The target was cell division protein ZapB from an Elusimicrobiota bacterium.

Target sequence: MNAGIKTLDGLVKTAISRIKALEDENALLRKQVESYAADRTKLMKAGRGPAAEEARKKLKKRLARLCEKIEKASSRQGFLFDGLDEE

Starting minibinder: DELIELLEKMIATNEKAIKKLKKLRKKYEKRLRGGPGGPGSPRIKELIKRLKELIKILEKMVKGNKKSLKIVKKEDKKAAKQ

Modelled complex:
Amino acid sequence: MNAGIKTLDGLVKTAISRIKALEDENALLRKQVESYAADRTKLMKAGRGPAAEEARKKLKKRLARLCEKIEKASSRQGFLFDGLDEE
Amino acid sequence: DELIELLEKMIATNEKAIKKLKKLRKKYEKRLRGGPGGPGSPRIKELIKRLKELIKILEKMVKGNKKSLKIVKKEDKKAAKQ
Repeated sequence: MNAGIKTLDGLVKTAISRIKALEDENALLRKQVESYAADRTKLMKAGRGPAAEEARKKLKKRLARLCEKIEKASSRQGFLFDGLDEE
Repeated sequence: DELIELLEKMIATNEKAIKKLKKLRKKYEKRLRGGPGGPGSPRIKELIKRLKELIKILEKMVKGNKKSLKIVKKEDKKAAKQ
């Protein structure tokens, strides 16, 4: 009985430590996502030209990196709590 | 669109985890029936405290992610109307 509670307490304690780090990363990713969206809207309004085309290439790279980071973060969060469902 | 789907997936993952943790918290709150002074109480009380903390962090993350998702959807609509 107490061994099960002790194990679960340890798992939750570990999860809190890890989720605090992910919360910080999540906050940074949220800012980057919002900045990306605003910059994308600006570039759609700008239209054309060599400078605009270069900015669009950079924006596509930013999107790819953001999607990768978000997918990785989502997977890590999901993995962290899978064991808790079973006890 | 791809970004929106990934954000929605992240929110769903966190909401699922919150649901599981709330069930677990309620389970151990029932075991404290009869008040906090019971013999096994300090361990169970500490576990409940930790579960509450974890739930709070996750709920904060969900709230923030939903706010960001709204902003992204708004910007997508602005871009589409150009």

All structures and binding outcomes here were computed predictions; none was measured experimentally.

## Mutant 1

In the binder's first helix, threonine 13 was changed to valine and lysine 27 to aspartate. Thr13 had grazed target Ser74 and Gly78, and Lys27 had grazed target Glu87. Predicted binding was unchanged, so the starting design remained the parent. Val13 rested against target Gln77, while Asp27 found no steady partner. Both old residues had been marginal, which probably left little to lose.

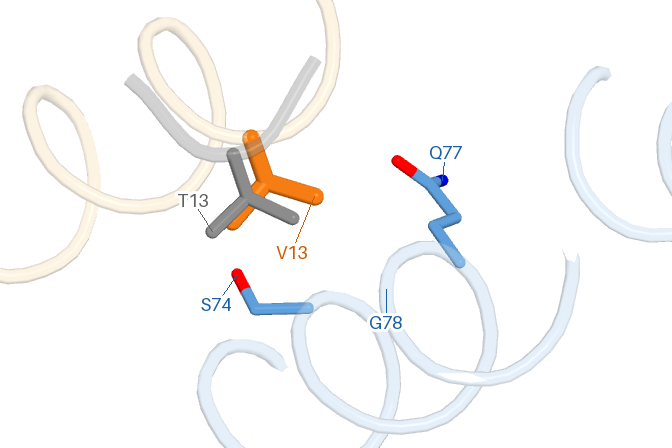
Threonine 13 to valine near target Ser74, Gln77 and Gly78, with the old side chain gray, the new one orange and target residues blue. Each close-up shows one of several predicted models, with close polar atoms joined by dashes; only those that persist from model to model count as bonds in the text.

## Mutant 2

Leucine 6, which lay against target Cys67 and Glu71, was changed to alanine. The result was a predicted gain, and this mutant became the parent. Ala6 and binder Leu7 both met target Ile70, and binder Thr13 and Tyr28 formed hydrogen bonds to target Ser74 and Glu87. Removing the branched leucine may have let the first helix settle differently against the target.

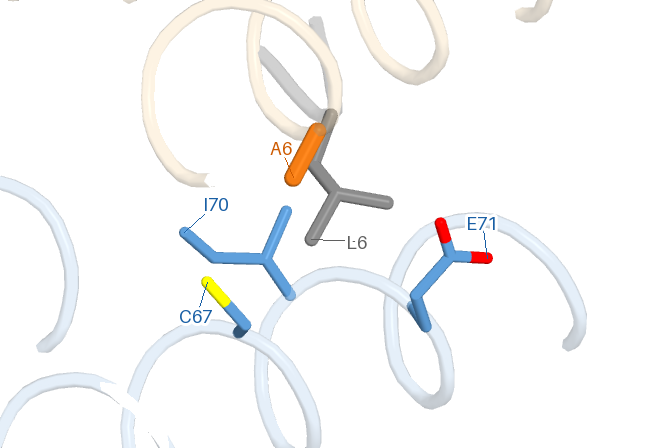
Leucine 6 to alanine beside target Cys67, Ile70 and Glu71.

## Mutant 3

The second helix received two substitutions, leucine 51 to arginine and serine 68 to asparagine. Leu51 had touched target Val12, and Ser68 had hydrogen-bonded to target Arg30 and Glu34. A large predicted loss followed, and the parent stayed. No reliable pose emerged to show new contacts. A charge facing a hydrophobic valine could have been responsible, as could extra bulk at position 68.

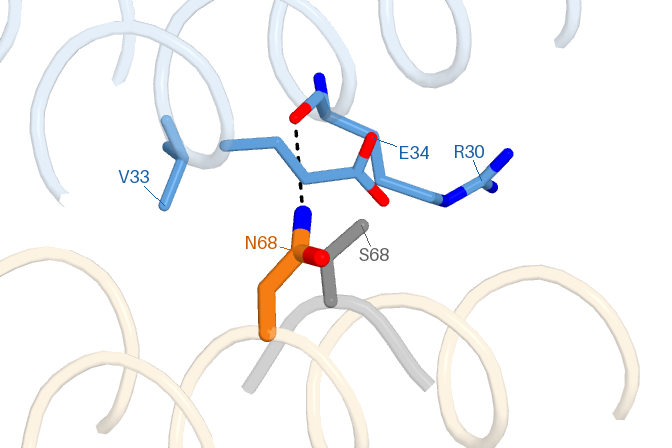
Serine 68 to asparagine near target Arg30, Val33 and Glu34.

## Mutant 4

Glutamate 75, late in the second helix, was changed to asparagine. It had leaned on target Ala37 and hydrogen-bonded to Thr41. The substitution was expected to hurt binding and was dropped. Asn75 kept the Ala37 contact and a backbone hydrogen bond to Thr41, but the side-chain bond disappeared, perhaps because asparagine is shorter. Binder Tyr28 also lost its bond to target Glu87.

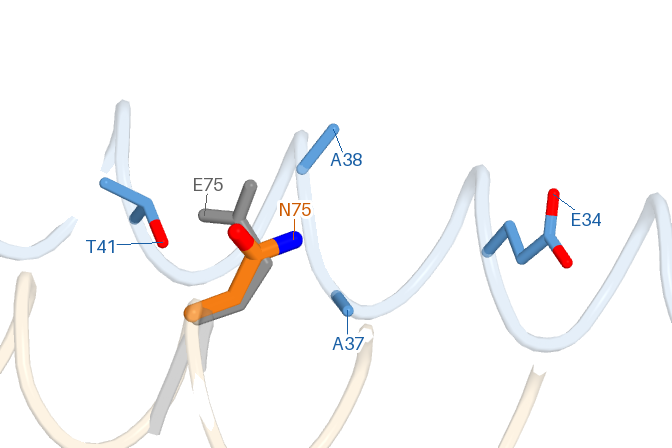
Glutamate 75 to asparagine among target Glu34, Ala37, Ala38 and Thr41.

## Mutant 5

This mutant combined glutamate 2 to proline, threonine 13 to valine and glutamate 75 to asparagine. On the target, Glu2 had brushed Leu63 and Cys67, Thr13 had bonded to Ser74, and Glu75 had engaged Ala37 and Thr41. It outperformed the parent in silico and replaced it.

Pro2 remained peripheral, but binder Leu3 gained contact with target Leu66 and Cys67. Val13 met target Gln77, and Asn75 now hydrogen-bonded to Thr41 and the backbone of Ala37. Proline is well suited to the start of a helix and may have helped position Leu3. Since Asn75 alone had been unfavorable, the benefit seemed to depend on its companions.

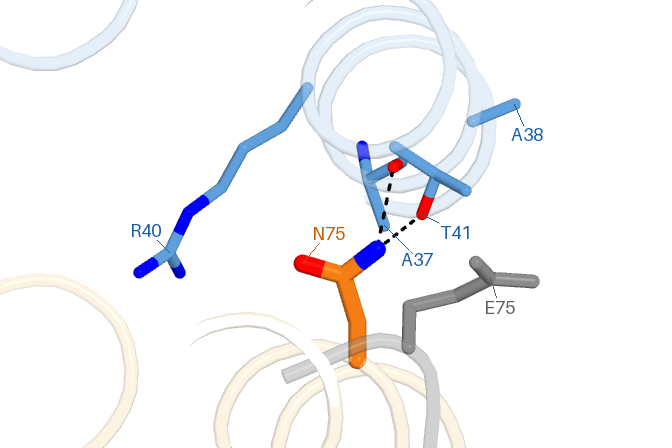
Glutamate 75 to asparagine with target Ala37, Ala38, Arg40 and Thr41.

## Mutant 6

Leucine 47 and leucine 51, a turn apart in the second helix, were each changed to tyrosine. Leu47 had covered target Leu8, Asp9 and Val12, and Leu51 had shared Val12. The prediction hardly moved, and the parent was kept. Tyr47 reached target Ile5 and Asp9, while Tyr51 stayed on Val12. This patch apparently had room for aromatic rings without rewarding them.

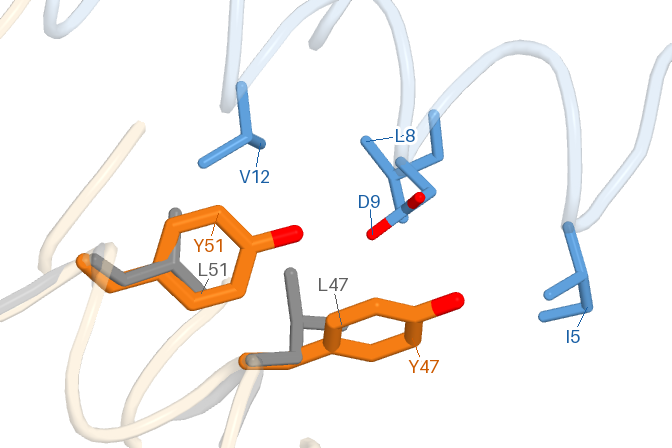
Leucines 47 and 51 to tyrosine over target Ile5, Leu8, Asp9 and Val12.

## Mutant 7

Alanine 6 was changed to glutamate, leucine 24 to methionine and leucine 54 to methionine. On the target, Ala6 had touched Ile70, Leu24 had touched Leu8 and Leu84, and Leu54 had nestled among Ala15, Ile16, Ile19 and Phe81. With no predicted gain or loss, the parent stood.

Glu6 spanned target Cys67, Ile70 and Glu71, suggesting that position 6 did not strictly require a small residue. Met24 only skimmed Leu84, and Met54 traded Phe81 for Val12. Flexible methionine plausibly preserved enough of the hydrophobic packing.

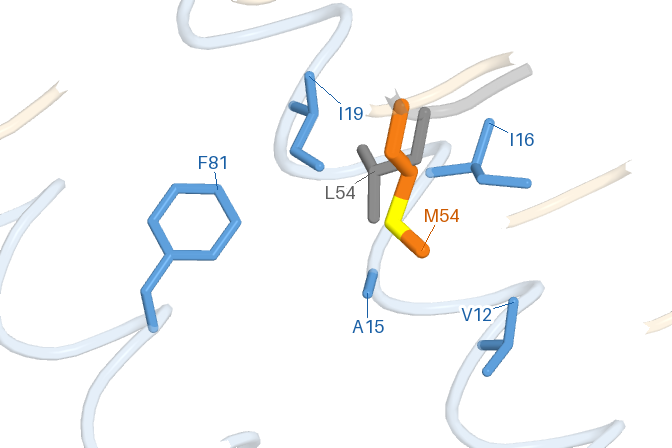
Leucine 54 to methionine among target Val12, Ala15, Ile16, Ile19 and Phe81.

## Mutant 8

The substitutions were lysine 9 to threonine, arginine 31 to lysine and isoleucine 57 to phenylalanine. Lys9 had formed a salt bridge with target Glu71, Arg31 had grazed Ile5, and Ile57 had rested on Ile19 and Lys20. The mutant tied with the parent in silico and was not adopted. Thr9 gave up the bridge, Lys31 had no steady partner, and Phe57 lay across target Ile19, Leu22 and Glu23. The ring's packing may have offset the losses, or the bridge may have mattered little.

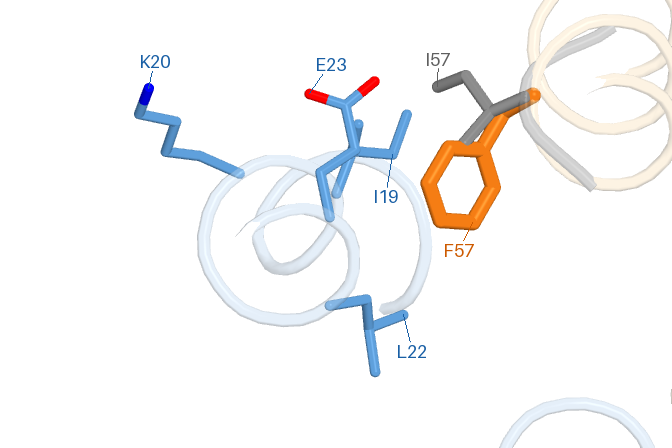
Isoleucine 57 to phenylalanine near target Ile19, Lys20, Leu22 and Glu23.

## Mutant 9

Asparagine 14 was changed to serine and lysine 60 to arginine. Asn14 had hydrogen-bonded to target Gln77, and Lys60 had paired with target Glu23. Together the substitutions were expected to help, and both entered the parent. Each new residue kept the same interaction, and binder Ile57 gained contact with Glu23. Arginine's broad charged group may have held the glutamate better, but such similar contacts did not clearly explain the gain.

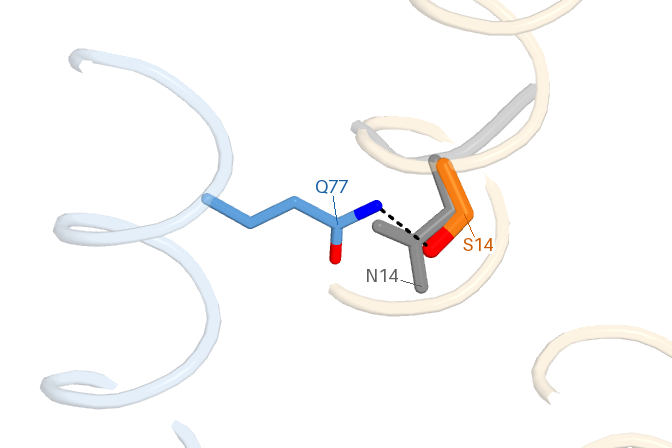
Asparagine 14 to serine facing target Gln77.

## Mutant 10

Arginine 43 was changed to alanine, leucine 47 to glutamate and lysine 67 to arginine, all in the second helix. Arg43 had touched target Ile5 and Lys6, Leu47 had touched Leu8 and Asp9, and Lys67 had brushed Arg30. The mutant badly underperformed in silico and was discarded.

The pose shifted, leaving Glu47 against target Leu80 and neither Ala43 nor Arg67 with a steady partner. Binder Tyr28 and Leu51 lost target Leu8 and Val12. Glutamate probably suited neither the greasy Leu8 nor the negative Asp9, though its effect was not isolated.

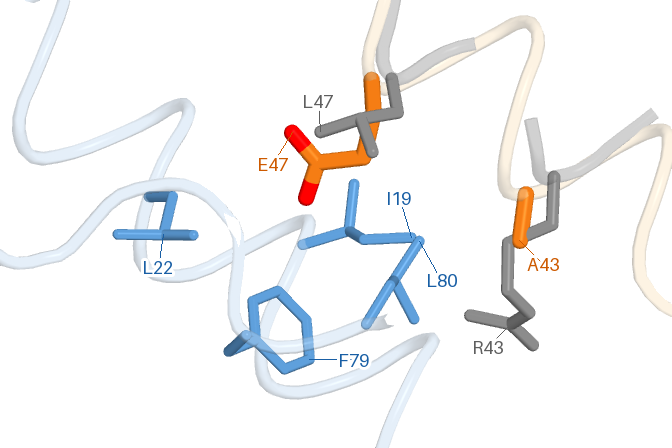
Leucine 47 to glutamate and arginine 43 to alanine, with the old binder overlaid on the new pose near target Ile19, Leu22, Phe79 and Leu80.

## Mutant 11

This mutant carried aspartate 1 to serine, arginine 50 to histidine and lysine 78 to leucine. Asp1 had paired with target Arg40, and Lys78 had lacked a steady contact. Arg50 had bridged to target Asp9 and lain against Ile16 and the like-charged Lys13. A predicted gain made this the new parent.

His50 hydrogen-bonded to Asp9 and kept the packing on Lys13 and Ile16, while Ser1 and Leu78 made no lasting contact. Mostly neutral histidine may have relieved repulsion from Lys13, although any of the three substitutions could have contributed.

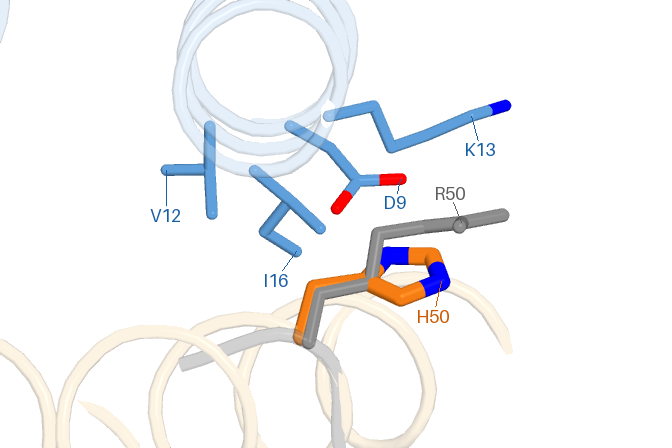
Arginine 50 to histidine beside target Asp9, Val12, Lys13 and Ile16.

## Mutant 12

Leucine 47, then touching target Ile5, Leu8 and Asp9, was changed to phenylalanine. Binding was predicted to stay about the same, so leucine was retained. Phe47 kept those partners and added Val12, but binder Tyr28 lost target Leu8. As with tyrosine, the larger ring seemed to redistribute packing without improving it.

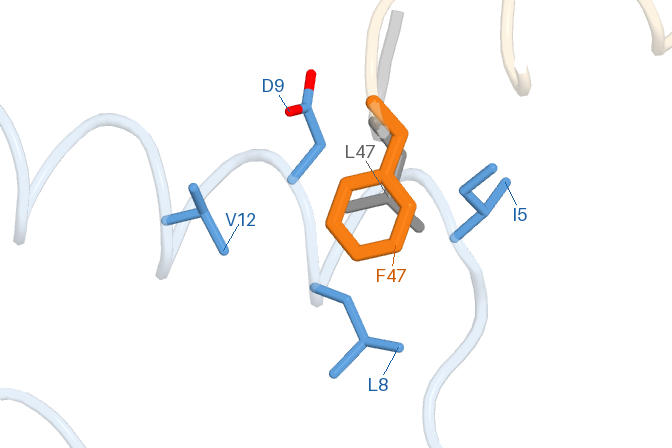
Leucine 47 to phenylalanine over target Ile5, Leu8, Asp9 and Val12.

## Mutant 13

Lysine 20 and glutamate 53 were each changed to methionine, and serine 68 to phenylalanine. On the target, Lys20's binder side chain had skirted Phe81, Asp82 and Asp85. Glu53 had touched target Ile16 and paired with target Lys20, and Ser68 had bonded to Arg30. The predicted loss was large, and the parent remained.

Met20 met target Leu84, and Met53 kept Ile16 without the salt bridge. Phe68 exchanged the hydrogen bond for packing on target Leu29, Arg30, Val33 and Ile70, while binder Leu3 lost Tyr36. The ring may have crowded a site better suited to serine.

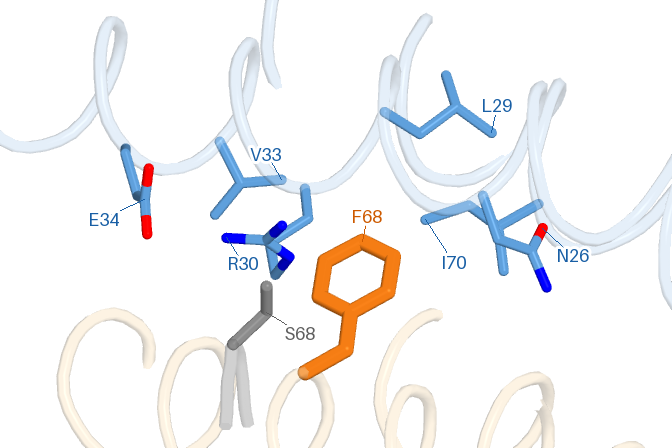
Serine 68 to phenylalanine among target Leu29, Arg30, Val33 and Ile70.

## Mutant 14

Leucine 3 was changed to isoleucine, lysine 9 to leucine and leucine 47 to alanine. Leu3 had sat among target Val33, Tyr36, Leu63 and Cys67, Lys9 had paired with Glu71, and Leu47 had covered Ile5, Leu8 and Asp9. The combination was expected to hurt and was not kept.

Ile3 missed Tyr36, Leu9 lay on target Ser74 with no bridge, and Ala47 fell short of Leu8. Thinner hydrophobic packing seemed the likelier cause, since the bridge had been lost before without a net penalty.

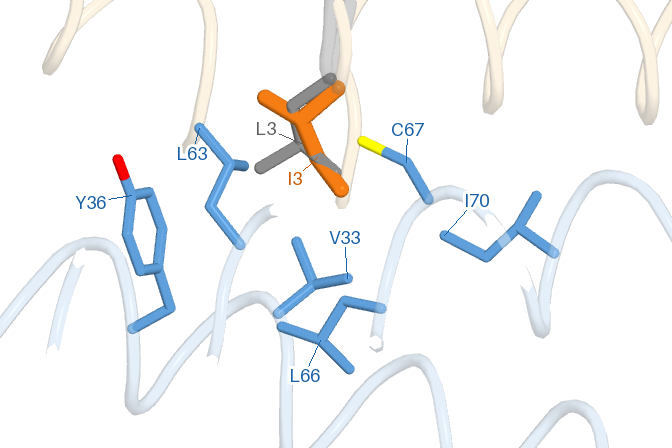
Leucine 3 to isoleucine among target Val33, Tyr36, Leu63 and Cys67.

## Mutant 15

Lysine 26 was changed to arginine and alanine 79 to valine. Lys26 had no steady partner, and Ala79 had touched target Met44. In silico the mutant merely matched the parent, which was retained. Arg26 stayed unengaged, while Val79 reached target Arg40 as well as Met44. Extra packing at this end of the interface apparently counted for little.

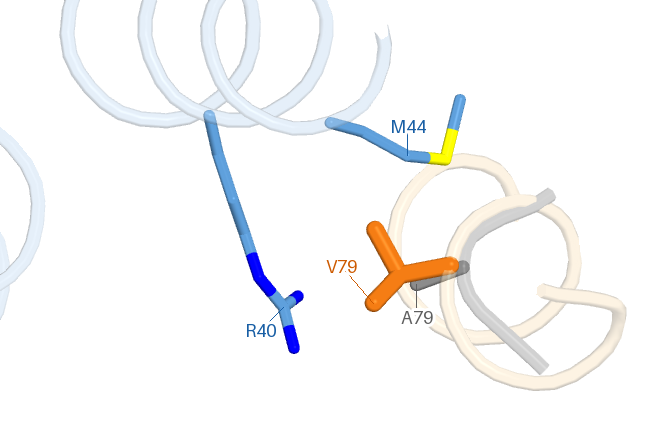
Alanine 79 to valine beside target Arg40 and Met44.

## Mutant 16

The substitutions were leucine 3 to arginine, lysine 67 to arginine and serine 68 to leucine. Leu3 had occupied the cluster of target Val33, Tyr36, Leu63 and Cys67. Lys67 had sat near the like-charged target Arg30, to which Ser68 had bonded. The mutant fell far below the parent in silico and was set aside.

Arg3 kept only Cys67, Arg67 remained close to Arg30, and Leu68 pressed on Arg30 and Val33 without a hydrogen bond. Binder Ala6 and Met10 both lost target Ile70. Charge in the hydrophobic cluster and bulk at position 68 were both plausible causes.

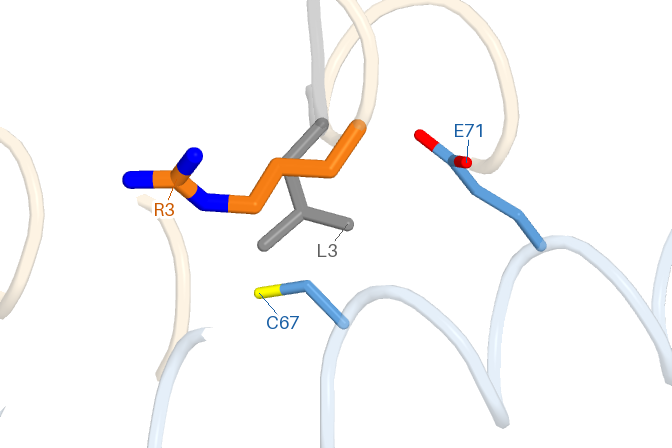
Leucine 3 to arginine, with the old binder overlaid on the new pose near target Cys67 and Glu71.

## Final design

Mutant 11 was the best overall, carrying the substitutions of mutants 2, 5, 9 and 11. It far outperformed the starting design in silico, and its interface was predicted with confidence.

Final sequence: SPLIEALEKMIAVSEKAIKKLKKLRKKYEKRLRGGPGGPGSPRIKELIKHLKELIKILERMVKGNKKSLKIVKKNDKLAAKQ

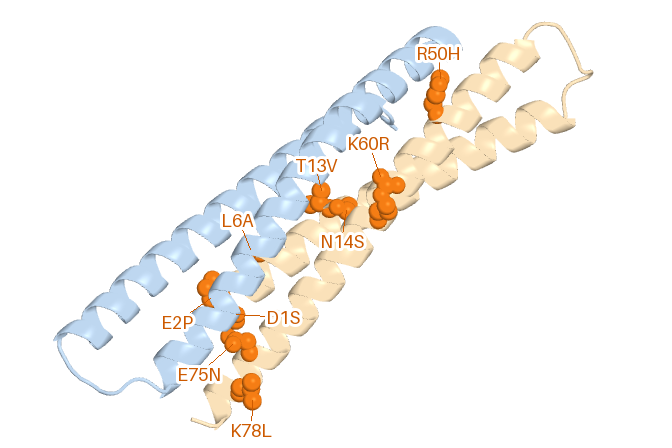
The whole final complex, with the target pale blue, the binder pale orange and side chains that differ from the start as orange spheres.

## What the predictions favored

The predictions favored hydrophobic side chains along both binder helices. Leu3 fitted against target Val33, Tyr36, Leu63 and Cys67, while Ala6, Leu7 and Met10 covered target Ile70. Binder Leu47, Leu51, Leu54, Ile57, Leu58 and Met61 followed the target stripe from Ile5 to Ile19, and Leu21, Leu54 and Leu58 met target Phe81. Alanine outperformed leucine at position 6, and aromatic rings at 47, 51 and 57 were tolerated without evident benefit.

The favored polar residues complemented their target neighbors: binder Ser14 with Gln77, His50 with Asp9, Glu53 with Lys20, Arg60 with Glu23 and Ser68 with Arg30. Asn75 was favored only alongside other substitutions.

Every large predicted loss involved a charge at position 3, 47 or 51, a larger residue at 68, or both. None of these was tested alone, but the predictions favored avoiding them, keeping those leucine sites hydrophobic and position 68 small and able to hydrogen-bond.